# Shaping a minibinder against a phage portal protein

The target was a phage portal protein, with this sequence: MGYLYDEGVFSAPETALTAAEIEARKVALVQSFMDAAARSLRYDSIANAITYADEPAVPKFQSEGQAFRAWRSLVWARCYEILADVEAGERDVPSDGELIDQLPRLQLPGSGAGN

The starting minibinder had this sequence: GKFLSFFSSSLMELLLEVAKDLGIDPEEVEKVESSSDSENSLDFLEKFYELLKSKREEYENSPFAENFESFFKAVEKLYKMMKEIVEAEEEEEQ

A model of the two together, with the target as the first chain:
């Protein structure tokens, strides 16, 4: 009872949940989400997949790298838009699930049927 | 504001990476970084916003037009909000 009022029920440390730390956790979540998509195509990470975007020697890797690069820019643009709305007080900080649900969809070349 | 996104070095690096992802010349992007005070988020955002603004016409007929515009609008909103916060703090000091 008394401890709840001093530190909040769901916070581990009472001084560690700065805006910067919440932001860092959301950034890590979004990076992990994109990395998981890249790993599903057997790349080490999205950053690794994107290194192939300008590599014509293996056309499949190049086209996938370009798709990941385009997708990453859309994902971050949406994140920055959400961040701006939160900073303005126009919305609350989204939950992890809400954030991921608002992100644009990856579109891979050659999936033809829209994925 | 409630969240200080632009004091985070990782978010500043992500802005630069997104610009490069959209096809802006890496030399121009890196020039914004090198010409900015790394501890002054407003200075960085202003220069970054001006870079994007200078590229808007170039992207109108690009296959990346929608990506670029979404990113530009997000950066514009963040810059204008941070500018208002900084200007309000300066007025209170007078």
């Amino acid at each position: 009872m008394g401890y709840l009022y001093d530190e909040g029920v769901f916070s581990a440390p009472e001084t560690a949940l700065t805006a910067a730390e919440i932001e860092a956790r959301k950034v890590a979540l979004v990076q992990s989400f994109m990395d998981a998509a890249a790993r599903s195509l057997r790349y080490d990470s999205i950053a690794n997949a994107i290194t192939y975007a300008d590599e014509p020697a293996v056309p499949k890797f190049q086209s996938e790298g370009q798709a990941f690069r385009a997708w990453r820019s859309l994902v971050w643009a949406r994140c920055y838009e959400i961040l701006a709305d939160v900073e303005a007080g126009e919305r609350d900080v989204p939950s992890d699930g809400e954030l991921i649900d608002q992100l644009p969809r990856l579109q891979l070349p050659g999936s033809g049927a829209g994925n | 504001g409630k969240f200080l996104s632009f004091f985070s070095s990782s978010l500043m690096e992500l802005l630069l990476e997104v610009a490069k992802d959209l096809g802006i010349d890496p030399e121009e992007v890196e020039k914004v970084e090198s010409s900015s005070d790394s501890e002054n988020s407003l200075d960085f955002l202003e220069k970054f916003y001006e870079l994007l603004k200078s590229k808007r016409e170039e992207y109108e007929n690009s296959p990346f037009a929608e990506n670029f515009e979404s990113f530009f609008k997000a950066v514009e909103k963040l810059y204008k909000m941070m500018k208002e916060i900084v200007e309000a703090e300066e007025e209170e000091e007078q």

All structures and binding effects were computed, not measured.

## The binder's opening loop and first helix

We begin with three replacements in the binder: F3H, E17W and D21Y. Phe3, in the opening loop, lay against the target's Glu87. In the first helix, Glu17 grazed the target's Arg72, while Asp21 formed a salt bridge with that arginine and touched nearby Arg69. The predicted effect was strongly negative. No reliable binding pose emerged, perhaps partly because tyrosine could not supply the charge for that salt bridge.

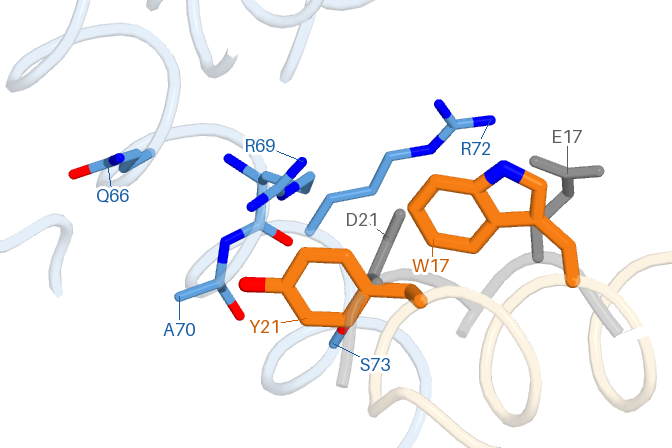
D21Y and E17W near the target's Arg69, Arg72 and Ser73, with old side chains gray, new ones orange and target residues blue. Each close-up shows one of several predicted models, with close polar atoms joined by dashes; some don't hold up in repeat predictions, and the text doesn't count them.

Step two made a single replacement, K2E, at a loop position with no lasting target contact. It scored far below the running best, still the starting design, and its placement became uncertain. Added negative charge may have suited this acidic target poorly, but the contacts did not explain the result.

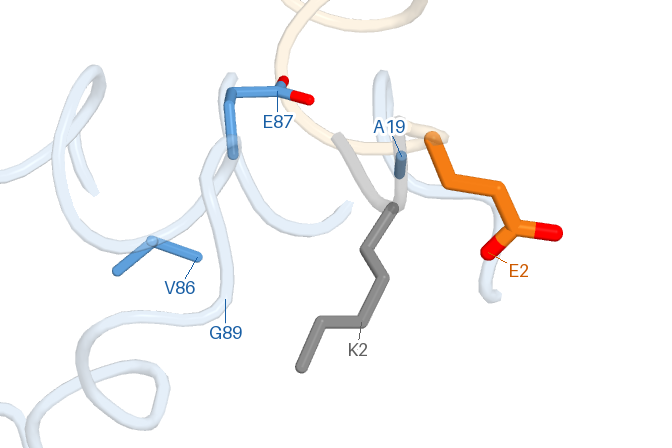
K2E, overlaid on the earlier pose, with the target's Ala19, Val86 and Glu87.

Step three combined F3H, L14F and L22F. The binder's Phe3 had touched the target's Glu87, and its first-helix residues Leu14 and Leu22 had met the target's Trp76 and Ser73, respectively. Predicted binding was sharply reduced, with no dependable complex to inspect. The new rings may have been too bulky for that helix face.

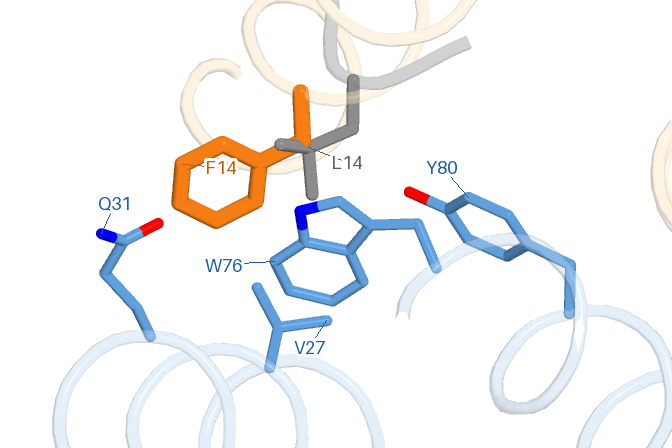
L14F beside the target's Trp76 and Tyr80.

Next came F3Q, L11V and L78F. Besides Phe3, this changed the binder's Leu11, which touched the target's Glu23 and Tyr80 and made a backbone hydrogen bond to the tyrosine. It also changed fourth-helix Leu78, which rested on the target's Tyr80, Leu83 and Ala84. The variant scored far below the running best and could not be placed reliably. Reshaping both leucines plausibly spoiled the fit around the tyrosine.

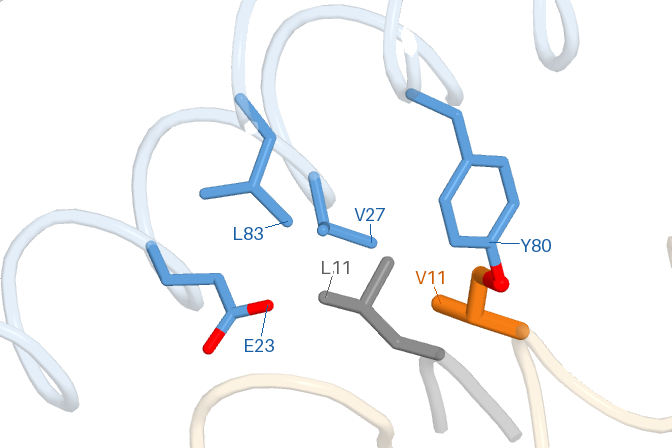
L11V among the target's Glu23, Val27, Tyr80 and Leu83.

## The paired helices and the edges of the site

Step five changed the binder's fourth helix with F64A, F71V and K77E. Phe64 had contacted the target's Ala70, and Phe71 the target's Ala77 and Tyr80. Lys77 had lain across the target's Ala84 and formed salt bridges with its Asp85 and Glu90. The predicted effect was large and negative, leaving the pose unresolved. Lost aromatic surface and repulsion between acidic side chains were both reasonable suspects.

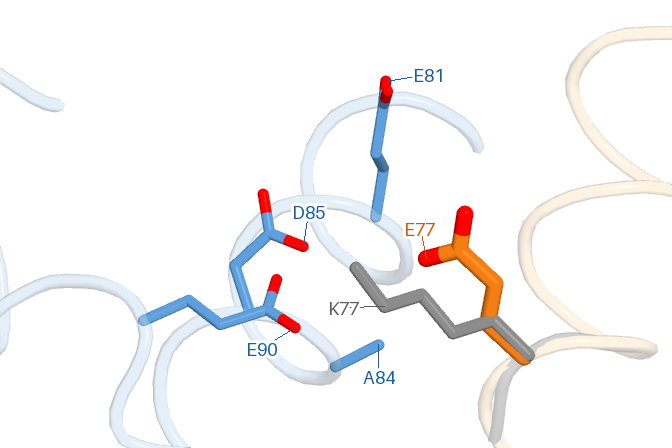
K77E, overlaid on the earlier pose, near the target's Ala84, Asp85 and Glu90.

In step six the replacements were G1Y, F3D and S70L. The binder's Gly1 had no regular partner, Phe3 met the target's Glu87, and fourth-helix Ser70 just reached the target's Ala77. Predicted binding was greatly reduced. There was no trustworthy pose, though putting an aspartate beside a glutamate could have been costly.

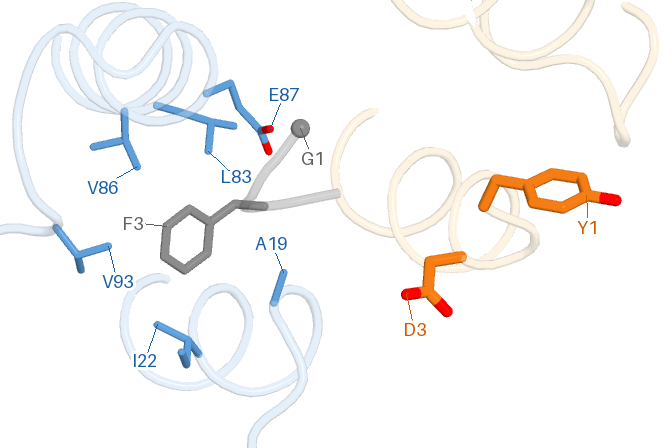
F3D and G1Y, overlaid on the earlier pose, near the target's Leu83, Val86 and Glu87.

Step seven brought F3H, L4M and D21T. The binder's Phe3 and, faintly, Leu4 had touched the target's Glu87, while Asp21 had paired with the target's Arg72. This design scored far below the running best, and its contacts could not be assigned. Neutral threonine could not preserve the salt bridge, although the loop changes may also have mattered.

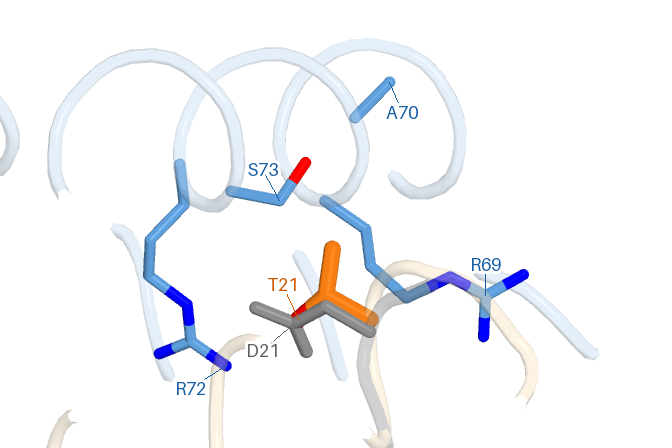
D21T, overlaid on the earlier pose, beside the target's Arg69 and Arg72.

What about K2N, L22F and L78F? The binder's Lys2 had no stable contact, Leu22 met the target's Ser73, and Leu78 sat among the target's Tyr80, Leu83 and Ala84. The predicted effect was strongly negative, and no clear arrangement emerged. Crowding by the larger rings was a possible cause, but neither was tested alone.

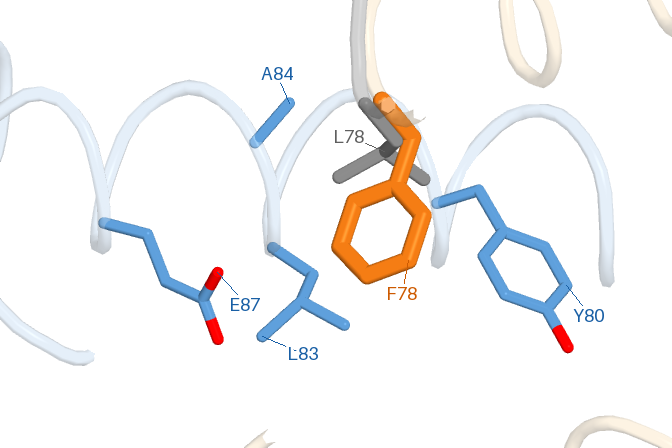
L78F among the target's Tyr80, Leu83, Ala84 and Glu87.

Step nine joined F3I, opposite the target's Glu87, with V18N and N67L. In the first helix, Val18 had leaned on the target's Ser73 and Trp76. In the fourth, Asn67 had hydrogen-bonded to the target's Ser73 and Ala70 backbone, and touched its Leu74. Predicted binding was much reduced, with the pose in doubt. Polar asparagine may have been a poor substitute for valine against the tryptophan ring.

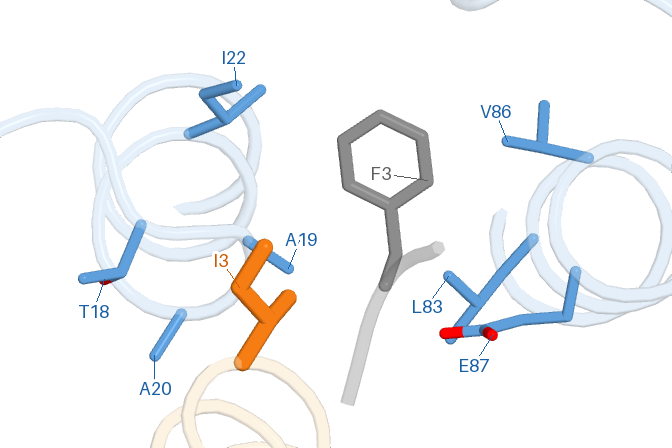
F3I, overlaid on the earlier pose, near the target's Ala19, Leu83 and Glu87.

Then came F6N, L14A and D21N. The binder's loop residue Phe6 had brushed the target's Glu23 and Leu83, while Leu14 and Asp21 had engaged the target's Trp76 and Arg72, respectively. The variant scored far below the running best and had no convincing placement. Giving up hydrophobic surface and a charge pair together was probably too much.

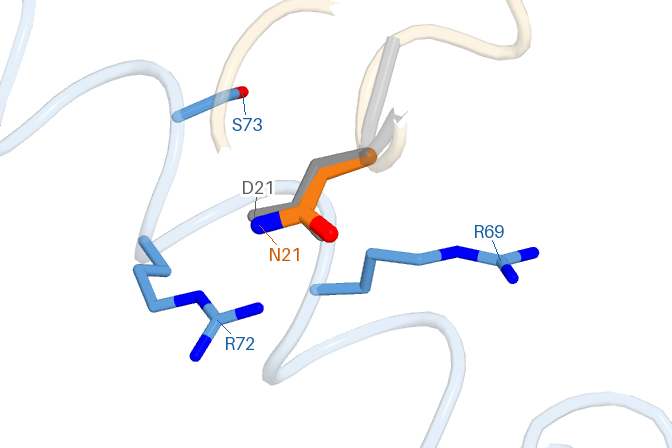
D21N, overlaid on the earlier pose, with the target's Arg69, Arg72 and Ser73.

## Along the target's helix, from Arg72 to Ala88

Step eleven was L15V alone, at a first-helix leucine that rested against the target's Tyr80. The predicted effect was strongly negative, and the complex was poorly defined. Valine is shorter and branches close to the backbone, so it may have failed to reach the ring or supported the helix less well.

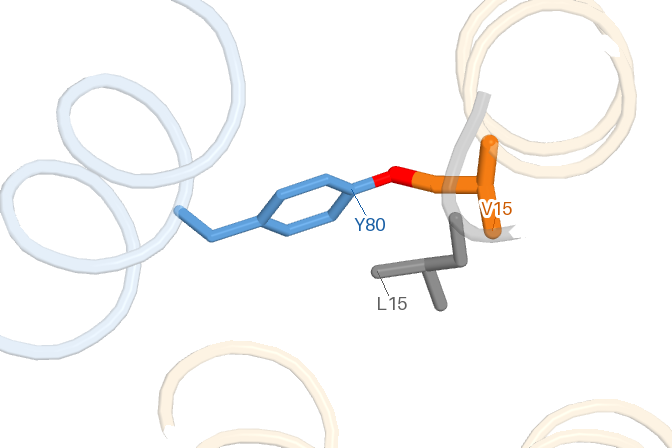
L15V beside the target's Tyr80.

Step twelve combined L15F, E17K and L22A in the same helix. Leu15 had met the target's Tyr80, Glu17 had skimmed its Arg72, and Leu22 had touched its Ser73. Predicted binding was greatly reduced. Without a dependable pose, the cause stayed open: a rigid ring against the tyrosine, a positive charge near the arginine, or lost packing.

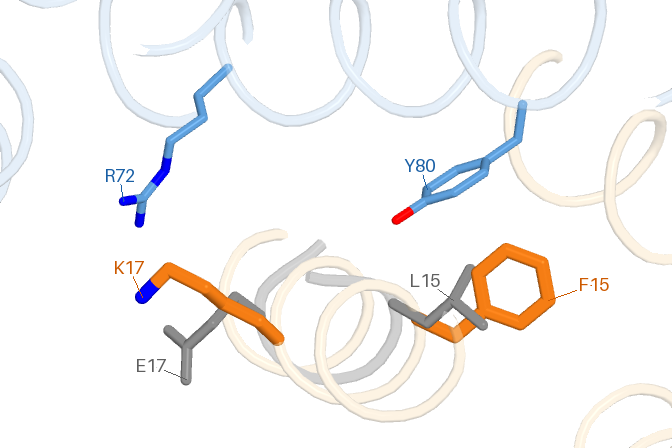
L15F and E17K with the target's Tyr80 and Arg72.

Step thirteen was M81V alone, at a fourth-helix methionine that lay against the target's Glu87 and Ala88. It scored far above the starting design and became the running best. Valine touched the same target residues, so the gain was not explained by new partners. Perhaps a compact hydrophobic side chain fitted this spot while giving up less freedom of movement than methionine.

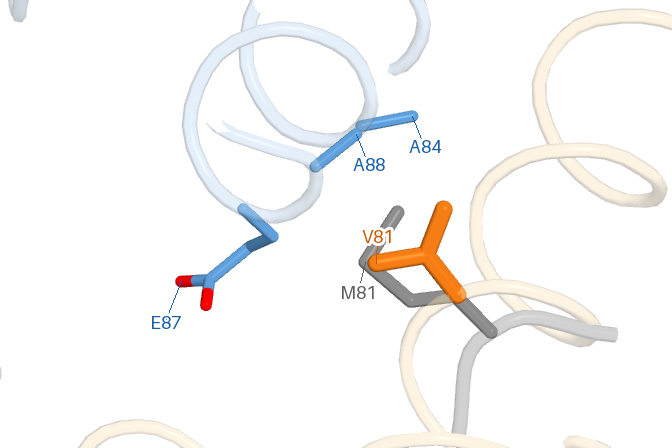
M81V near the target's Ala84, Glu87 and Ala88.

Step fourteen added L4S, K53E and N67V to that design. Neither Leu4 in the binder's loop nor Lys53 in its third helix had a persistent target contact. Asn67 made its hydrogen bonds to the target's Ala70 and Ser73 and touched its Leu74. Predicted binding was improved, and all three replacements were carried forward.

Val67 kept only the contact with the target's Leu74. Elsewhere, the binder's Phe6 moved from the target's Ala20 to its Glu87, Phe7 reached the target's Leu83, and Ala74 reached the target's Ala77, while Leu22 left the target's Ser73. A small hydrophobic group against leucine may have outweighed the lost hydrogen bonds, but the credit could not be divided among the replacements.

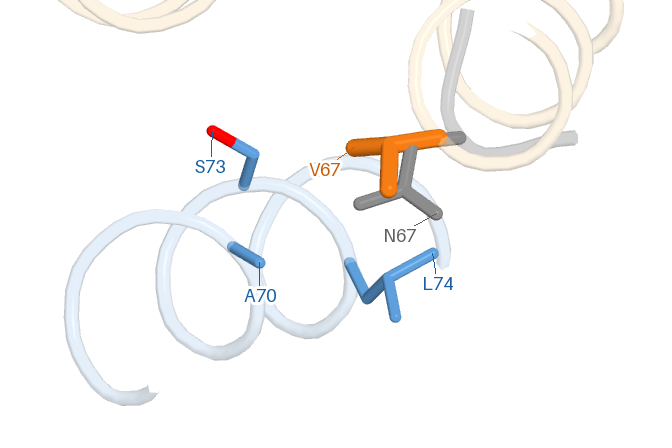
N67V beside the target's Ala70, Ser73 and Leu74.

Next were S8Y, K77N and V81N. In the binder's loop, Ser8 hydrogen-bonded to the target's Glu23. Lys77 held its salt bridges to the target's Asp85 and Glu90, and Val81 met the target's Glu87 and Ala88. The predicted effect was large and negative, and no reliable pose remained. Losing the lysine's charge, the serine's hydrogen bond or the valine's nonpolar surface could each have contributed.

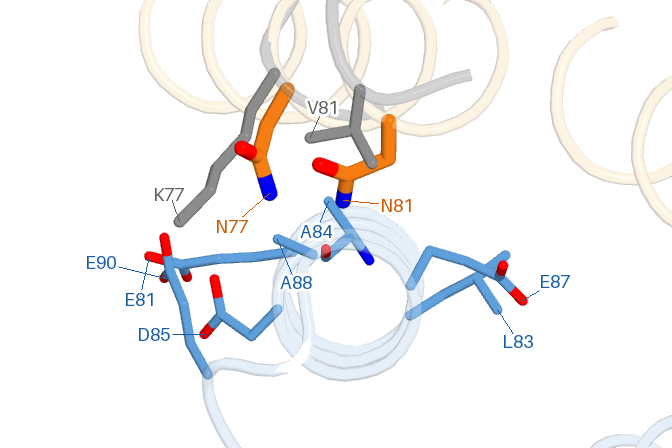
K77N and V81N, overlaid on the earlier pose, near the target's Asp85, Glu87, Ala88 and Glu90.

## Around the target's Leu74, Trp76 and Tyr80

Step sixteen introduced L11P, A65G and V67P. The binder's Leu11 touched the target's Glu23 and Tyr80, with a backbone hydrogen bond to the latter. In the fourth helix, Ala65 had no consistent partner and Val67 met the target's Leu74. The variant scored far below the running best.

Pro11 kept the hydrogen bond but lost the packing, and Pro67 touched the target's Ala70 and Leu74. The binder's Phe7 gained contacts with the target's Glu23 and Val27, and the backbone of Leu15 bonded to the target's Tyr80. However, Phe6 left the target's Glu87, and Ser8 lost its hydrogen bond. The missing leucine packing may have hurt, as may the tendency of proline and glycine to destabilize helices.

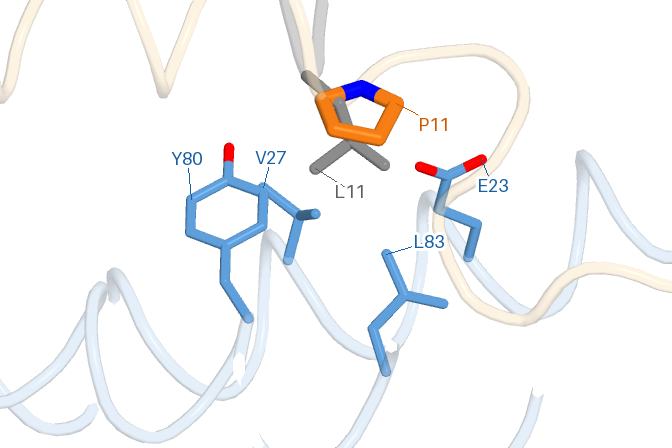
L11P among the target's Glu23, Val27, Tyr80 and Leu83.

Step seventeen introduced L14P, L15M and S70V. In the running best, Leu14 touched the target's Trp76 and Tyr80, Leu15 met the same tyrosine, and Ser70 only brushed the target's Leu74 and Ala77. The predicted effect was positive, making this the running best.

Pro14 kept the tryptophan contact, Met15 both touched the tyrosine and made a backbone hydrogen bond to it, and Val70 settled against the target's Leu74. The binder's Ser10 reached the target's Ala24 and Val27, and Leu11 also reached that valine. Meanwhile, the binder's Ala74 left the target's Tyr80, and Lys77 lost its bridge to the target's Glu90. Proline may have adjusted the start of the first helix while methionine and valine improved the packing, though none was tested separately.

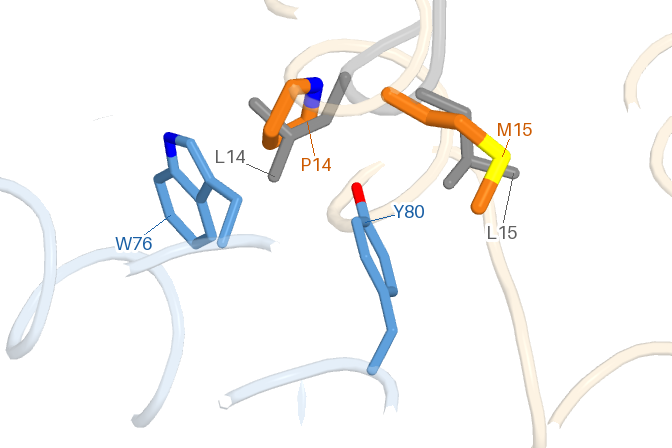
L14P and L15M beside the target's Trp76 and Tyr80.

Step eighteen brought S5K, M15W and V18H. The binder's loop residue Ser5 grazed the target's Ala19, Met15 engaged the target's Tyr80, and Val18 lay against the target's Ser73 and Trp76. Predicted binding was reduced, so the running best stood.

His18 touched the target's Trp76 and Tyr80 and hydrogen-bonded to the tyrosine. But neither Lys5 nor Trp15 held a lasting contact, and the binder's Ser10 slipped off the target's Val27. Tryptophan was possibly too large for this position, and the new hydrogen bond apparently did not compensate.

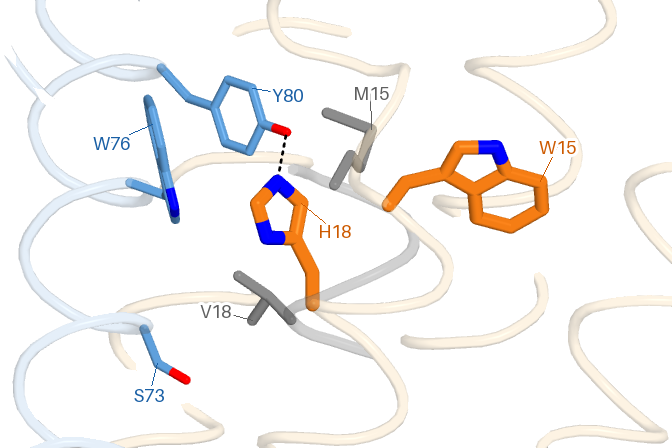
V18H and M15W near the target's Ser73, Trp76 and Tyr80.

## The interface as a whole

The best design overall came from step seventeen. It carried L4S, L14P, L15M, K53E, N67V, S70V and M81V, scored far above the start, and had a confidently predicted interface.

Its sequence was: GKFSSFFSSSLMEPMLEVAKDLGIDPEEVEKVESSSDSENSLDFLEKFYELLESKREEYENSPFAEVFEVFFKAVEKLYKVMKEIVEAEEEEEQ

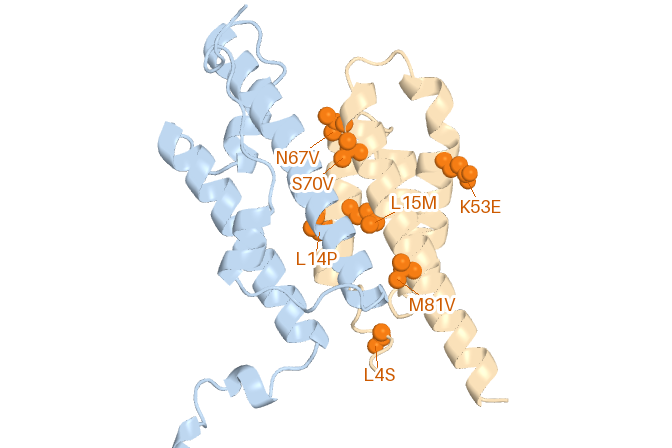
The final complex, with the target pale blue, the binder pale orange and side chains that differ from the start as orange spheres.

So what did this target want from a binder? The predictions favored two helices presenting mostly hydrophobic side chains around the target's Trp76 and Tyr80. The binder's Leu11, Met15, Phe71 and Leu78 surrounded the tyrosine, while Leu11, Pro14 and Val18 covered the tryptophan. At binder position 15, they favored the reach and flexibility of leucine or methionine.

Along the fourth helix, they favored compact nonpolar side chains. The clearest case was the binder's Val81, against the target's Glu87 and Ala88, because that replacement was made alone. Its Val67 and Val70, against the target's Leu74, fitted the same pattern but arrived with other changes.

Around this core, the favored designs kept complementary polar groups: acidic Glu17 and Asp21 facing the target's Arg72, basic Lys77 facing the target's Asp85, and Ser8 hydrogen-bonding to the target's Glu23.

The predictions argued most directly against valine at binder position 15 and glutamate at position 2. Less directly, since the replacements came in groups, they argued against replacing the binder's Phe3, removing the charges at 21 and 77, or putting aromatic rings at 14, 15, 22 and 78. On the whole, they favored keeping those charge pairs and fitting the hydrophobic face closely without adding bulk.